Mutating a nanobody against a bacterial P-II nitrogen regulator

The target was a bacterial P-II family nitrogen regulator: MKEIRAYVQPFVLGRLVQSLMEIPGFPGMSVLDCDGFGRVLVDSGQSFDPFISKKRIEIIVEDDMVDQVVGIIVSRAHTGRPGDGRIFLFDVLESISIRTGERHSGG

The starting nanobody, numbered sequentially along its chain, was: EVQLVESGGGQVETGGSLRLSCQASGSWSSVGGIAWFRQRPGKEREFVATINRDIPFTTYGSSVKGRFTISRDNAKSTVYLQMNSLKPEDTAVYYCYAFLEEGSSWGQGTQVTVSS

Structure prediction before any mutation:
């Protein structure tokens, strides 16, 4: 079981969500608004707002679905220009239902 | 708008190979990526592979990883699926799918039948 955490440009979110919803058994996702900046902006001599808006996407899937979801994210979010974003993969140790207390091992 | 035409399907024995082609007509520049999906009788479409149009980035479904290879020829607006070490469970209609800037496009499908 993995968490797929992606930071993508806001304008690609609609087409990305549309493609993800087409996956049979897609578990859903969380979307957060975030503002961030990197070292490249710190080195600039120009005065402007250093924060860049992104959408943070969090998707929990079984290992056999990871490559499909990653492939869709790259296909939908790629423009070839700086600021396309990044995907991180994290191992999920355990999932616990708040309603029932039921435990599922991530591995 | 983009239209997709699959070809290269057919019948092959277990352990055999086939190469599928997906040719796009229309605006290739509007295509962000191409995927192959397949649908076995009575089942949902399942993911097979993706390739990005511009960068050398591919992903594969777990059931085909190591046996199938996706590739592209941008000059011909064509994506290929090389299928090796075929198994009876690979029997399906294979669909090409384009990720477009606005919406998506599906091909009509090509039948692959792998005999025991």
């Amino acid at each position: 079981m993995k968490e797929i955490r992606a930071y993508v440009q806001p304008f690609v979110l609609g087409r990305l969500v549309q493609s993800l919803m087409e996956i049979p058994g897609f578990p859903g996702m969380s979307v957060l608004d975030c503002d961030g900046f990197g070292r490249v902006l710190v080195d600039s001599g120009q005065s402007f707002d250093p924060f860049i808006s992104k959408k943070r996407i969090e998707i929990i899937v079984e290992d056999d679905m990871v490559d499909q979801v990653v492939g869709i994210i790259v296909s939908r979010a790629h423009t070839g220009r700086p600021g396309d974003g990044r995907i991180f993969l994290f191992d999920v140790l355990e999932s616990i239902s708040i309603r029932t207390g039921e435990r599922h091992s991530g591995g | 708008e983009v239209q997709l035409v699959e070809s290269g399907g057919g019948q092959v024995e277990t352990g055999g190979s086939l190469r599928l082609s997906c040719q796009a007509s229309g605006s290739w520049s509007s295509v962000g990526g191409i995927a192959w999906f397949r649908q076995r009788p009575g089942k949902e479409r399942e993911f097979v592979a993706t390739i990005n149009r511009d960068i050398p980035f591919t992903t594969y479904g777990s059931s085909v990883k190591g046996r199938f290879t996706i590739s592209r020829d941008n000059a011909k607006s064509t994506v290929y699926l090389q299928m090796n070490s075929l198994k009876p469970e690979d029997t399906a209609v294979y669909y090409c799918y384009a990720f477009l800037e606005e919406g998506s496009s599906w091909g009509q499908g090509t039948q692959v039948t792998v005999s025991s």

Every structure and effect on binding here was computed from a prediction of the interface rather than measured.

With T59H in place, predicted binding fell sharply. In the nanobody's CDR2, T59 had hydrogen-bonded to the backbone of target D67 and rested against D67 and G71. The mutant could not be placed reliably on the target, perhaps because a ring was too bulky so close to the helix. The starting design remained the running best.

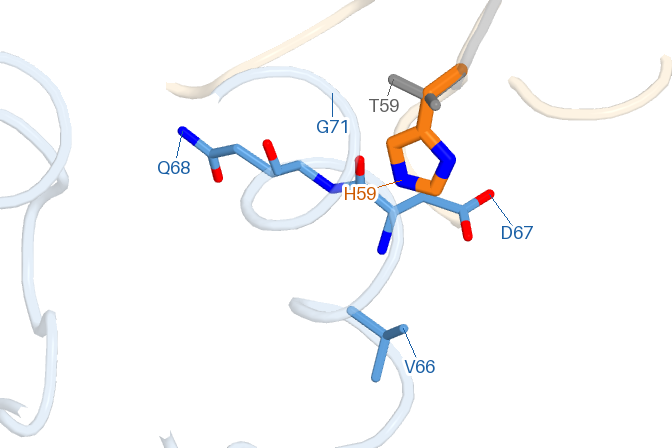
T59H laid onto the earlier pose near target D67 and G71, with the old side chain gray, the new one orange and target residues blue. Throughout, dashed lines are the polar contacts of just the one model drawn; the discussion ignores those that don't recur across predictions.

F99R was evaluated next, and the computed call was strongly unfavorable. F99, in CDR3, had lain against target I72, S75 and R76. Arginine gave no dependable pose and was dropped. It would probably have put a positive charge beside both greasy I72 and positive R76.

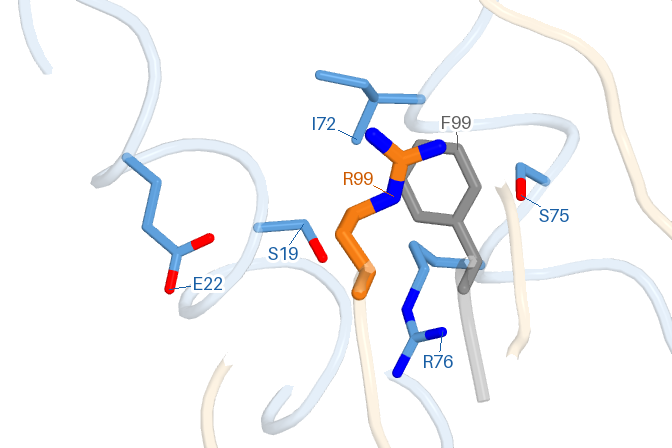
F99R among target S19, E22, I72, S75 and R76.

The F99V form was predicted to grip the target far less tightly, again without a trustworthy pose. Valine kept the position hydrophobic but was probably too short to span target I72, S75 and R76. F99 stayed.

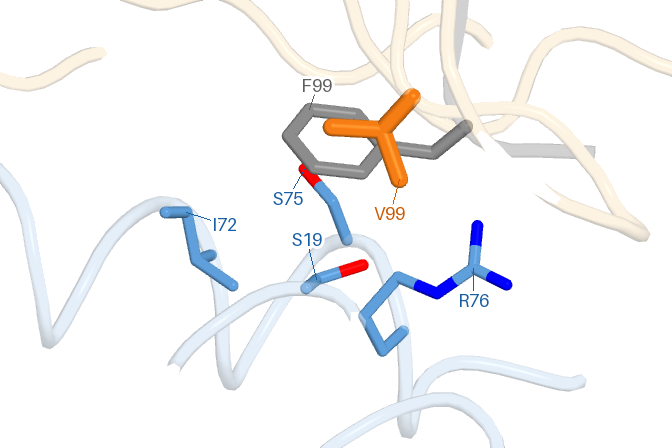
F99V beside target S19, I72, S75 and R76.

With F57V/Y97R/F99H/E101D in place, modelled binding dropped steeply. In CDR2, F57 had covered target V70 and V74. In CDR3, Y97 had hydrogen-bonded to target E22, F99 had lain across I72, and E101 had grazed R15. Replacing three aromatic contacts together may have cost too much, but with no reliable pose, no single mutation could be blamed. None was kept.

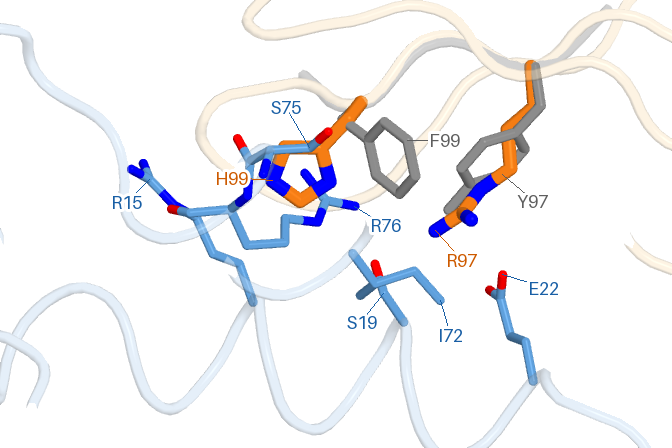
F99H and Y97R laid onto the earlier pose near target S19, E22, I72 and R76.

For N52H, the computed call was favorable. In CDR2, N52 had only brushed target V74, S75 and H78. Histidine settled against H78, and that firmer contact plausibly outweighed the binder's F57 slipping off target V70. This mutant became the running best.

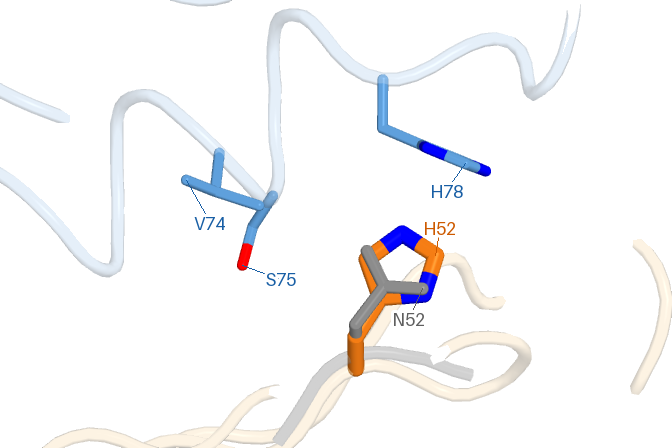
N52H beside target V74, S75 and H78.

The V31I/G32D/H52D/E102D form was expected to hold the target much more weakly. V31 and G32 in CDR1 and E102 in CDR3 had made no consistent contact, while H52 had leaned on target H78. Losing that ring may have mattered, but the uncertain pose and simultaneous changes left the cause open. The set was discarded.

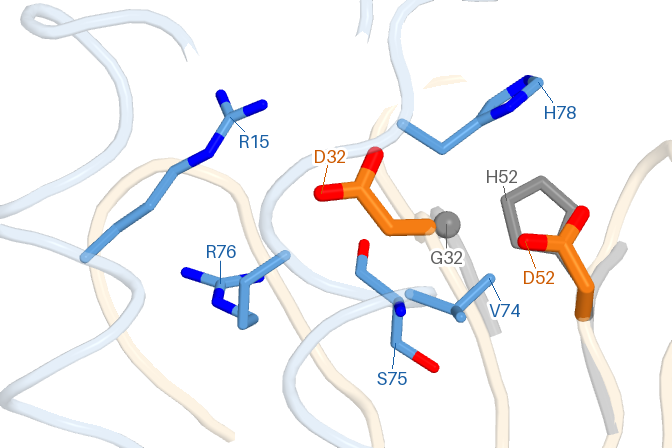
H52D and G32D laid onto the earlier pose near target V74, S75, R76 and H78.

With F99E in place, predicted binding fell a long way. In the running best, F99 touched target S19 as well as I72, S75 and R76. Glutamate might have paired with R76, yet no convincing pose emerged. Burying either charge beside I72 seemed costly, and F99 stayed.

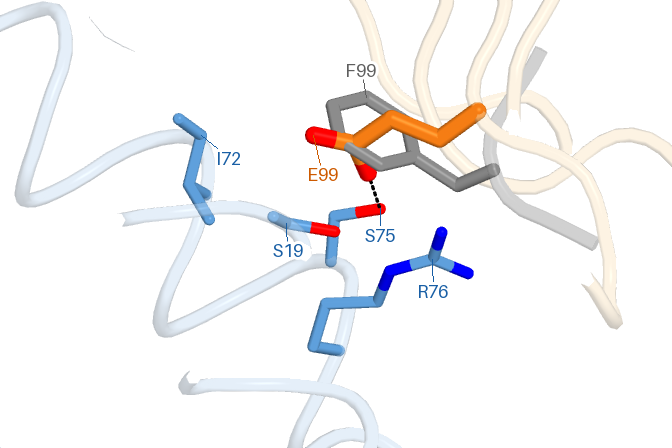
F99E among target S19, I72, S75 and R76.

The computed verdict on T50F was strongly unfavorable. T50, in CDR2, had just skimmed target G71. Glycine lets a partner approach a helix closely, so there was probably no room for a phenyl ring. The mutant lacked a reliable pose and was set aside.

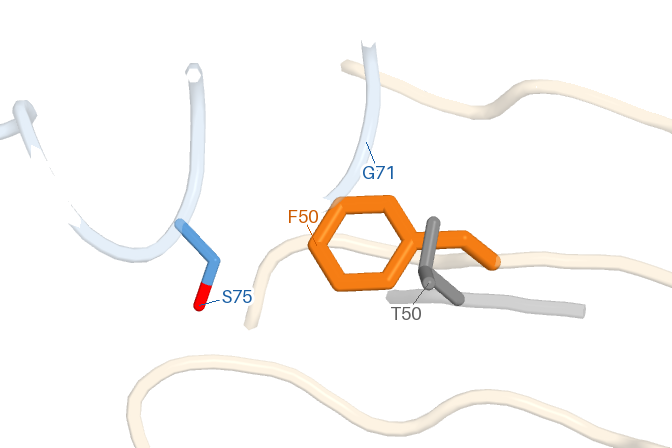
T50F near target G71 and S75.

The F99M form was predicted to grip the target more tightly. Methionine kept phenylalanine's contacts with target S19, I72, S75 and R76. Elsewhere, the binder's F57 regained target V70 and its Y97 settled against target S19. A long, uncharged, flexible side chain may have filled the same space while letting the rest of the interface sit better. F99M joined N52H in the running best.

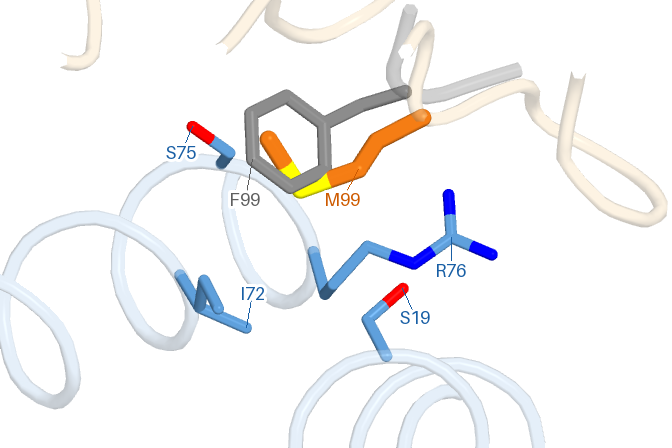
F99M against target S19, I72, S75 and R76.

With G32D/H52V/Y97W/L100Y in place, modelled binding rose. G32 had hardly reached target S75, whereas D32 pressed against S75 and formed a salt bridge with R76. V52 traded histidine's contact with target H78 for V74 and S75. W97 gave up tyrosine's hydrogen bond to target S19 for one to E22, still touched both, and extended to I72. In CDR3, Y100 lost leucine's backbone hydrogen bond to target R76, but neighboring E101 made one.

The framework shifted too, with F37 meeting target Q68 and F47 meeting D67, while the binder's E44, G103 and W106 lost their respective contacts with target P24, R76 and E22. The salt bridge and broader ring were plausible contributors, though none of the mutations was tested alone. All four entered the running best, including G32D, which had earlier been part of a much poorer combination.

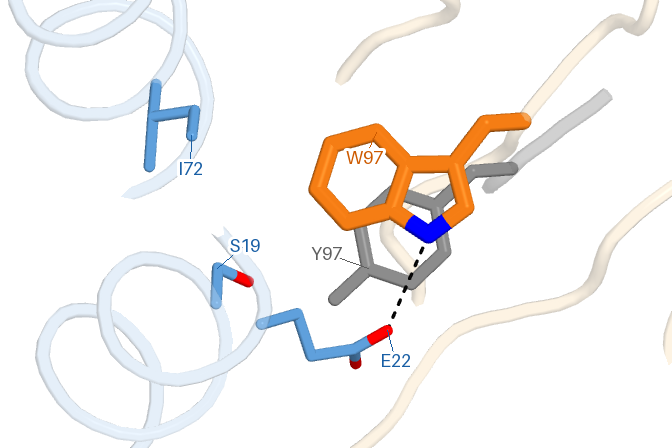
Y97W against target S19, E22 and I72.

G103M drew a neutral computed call. Like glycine, methionine at this CDR3 position only grazed target Q18 and R76, and the binder's D32 lost its contact with target S75. The added side chain apparently found nothing to fill and was not kept.

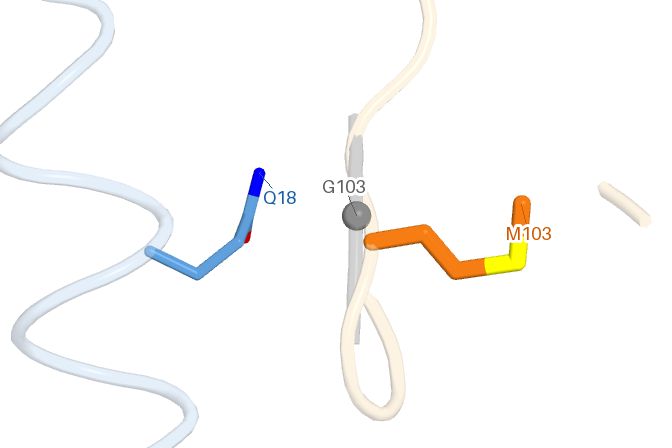
G103M near target Q18.

The Y100S form was predicted to grip about as tightly as the running best. Tyrosine had made only glancing contact with target R76. Serine bonded to R76 through its backbone while the binder's E101 stopped doing so, suggesting an even trade in which the ring mattered little. Y100 stayed.

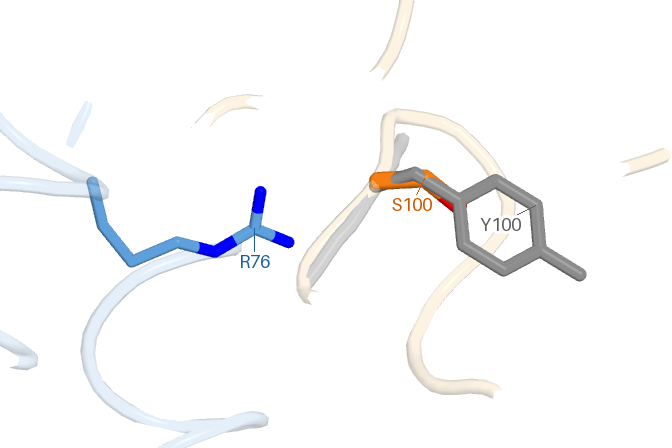
Y100S beside target R76.

With T59A in place, predicted binding fell. Alanine still touched target D67 but had no hydroxyl to bond to its backbone, and the binder's F47 also lost contact with D67. Together with T59H, this suggested that the site needed a small hydrogen-bond donor. Threonine was retained.

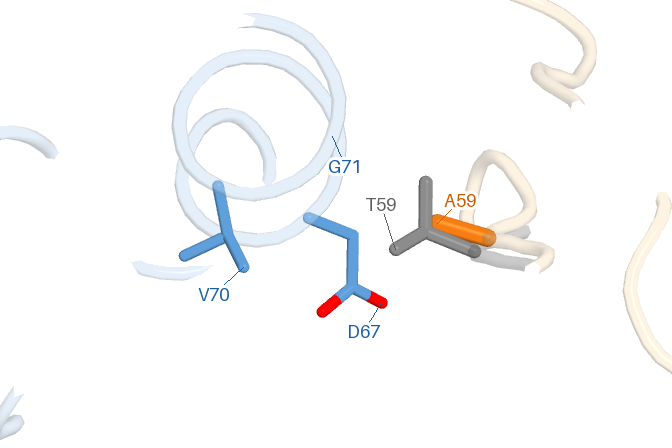
T59A near target D67, V70 and G71.

For D32L/M99I/E101D/S104N, the computed call was unfavorable. L32 still touched target R76 but lost the salt bridge and the S75 contact. I99 kept target I72 and R76 but missed S19 and S75. The backbone hydrogen bond at binder position 101 moved from target R76 to R15. In CDR3, N104 kept serine's bond to target E22 and added one to S19. The binder's Y100 and G103 gained backbone bonds to target R76, while its F37 left target Q68. The new bonds apparently did not repay the losses, though the individual effects could not be separated. The set was dropped.

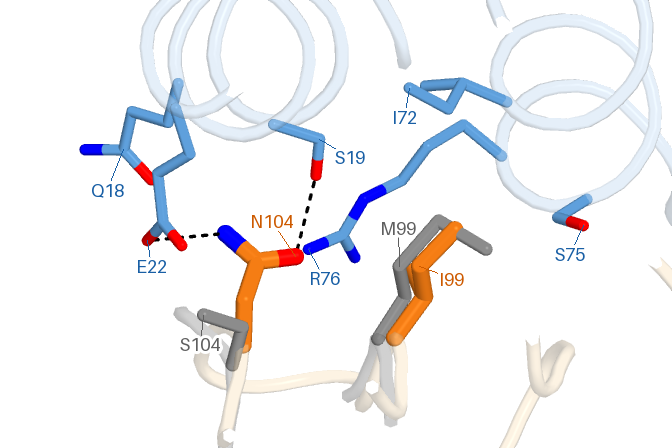
M99I and S104N near target S19, E22, I72, S75 and R76.

The E101K form was expected to hold the target about as well as the running best. Both residues bonded to target R76 through their backbone, which probably explained why reversing the charge mattered so little. E101 stayed.

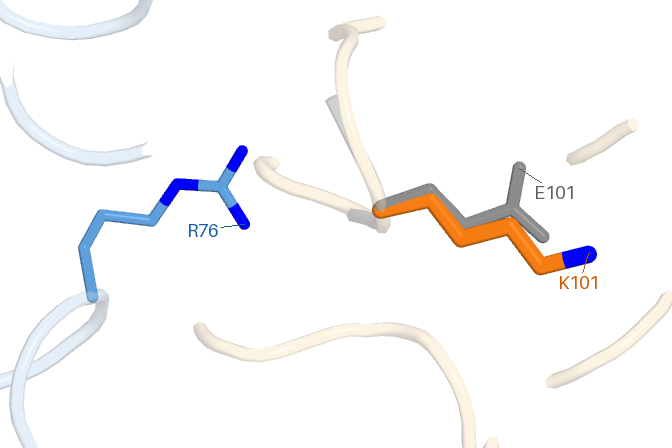
E101K beside target R76.

With V52P in place, predicted binding stayed level. Proline kept valine's contact with target S75 but lost V74, which the binder's I55 picked up, and its D32 slipped off S75. The contacts seemed mostly to be redistributed, and V52 stayed.

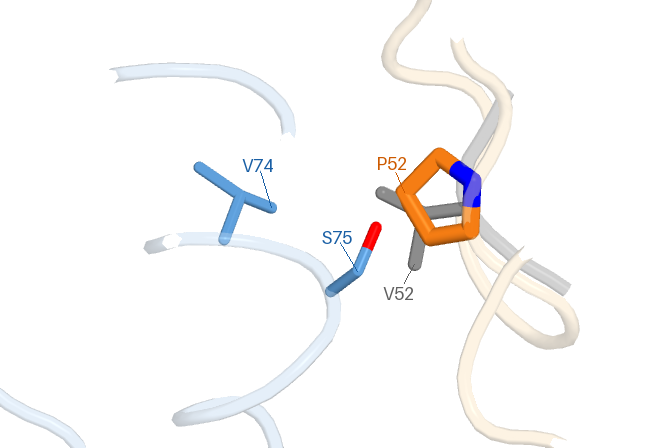
V52P near target V74 and S75.

The best design overall carried G32D/N52V/Y97W/F99M/L100Y. It had a confidently modelled interface and was predicted to bind far better than the start: EVQLVESGGGQVETGGSLRLSCQASGSWSSVDGIAWFRQRPGKEREFVATIVRDIPFTTYGSSVKGRFTISRDNAKSTVYLQMNSLKPEDTAVYYCWAMYEEGSSWGQGTQVTVSS

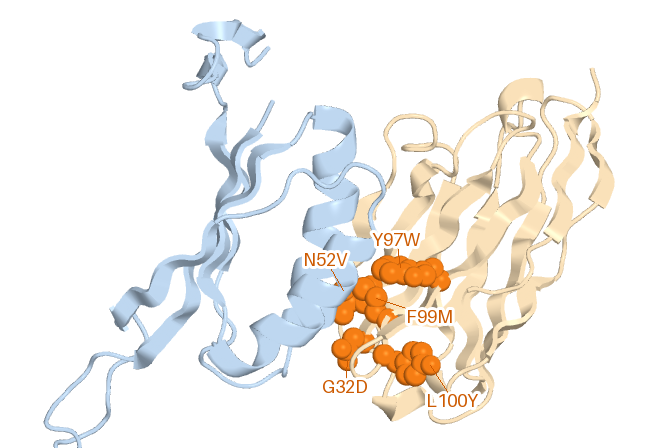
The final complex, with the target pale blue, the binder pale orange and side chains that differ from the start shown as orange spheres.

The predictions favored a binder lying along the target helix from D67 to R76 and reaching across to S19 and E22. Binder position 99 needed a long, uncharged, hydrophobic side chain over target I72, with methionine ahead of phenylalanine. Position 59 favored threonine, bonded to the backbone of target D67. The best design also paired D32 with target R76, laid W97 across target S19, E22 and I72, and set V52 against target V74 and S75, although these arrived together. Its F57 covered target V70 and V74, and its K65 formed a salt bridge with target D67, but neither was tested alone.

The predictions argued against charge or a short branched side chain at binder position 99, rings at 50 or 59 where the target helix passed close, and removing the hydroxyl at 59. They were largely indifferent to proline in place of valine at 52 and to the single mutations tried at 100, 101 and 103, where contact was glancing or made through the backbone.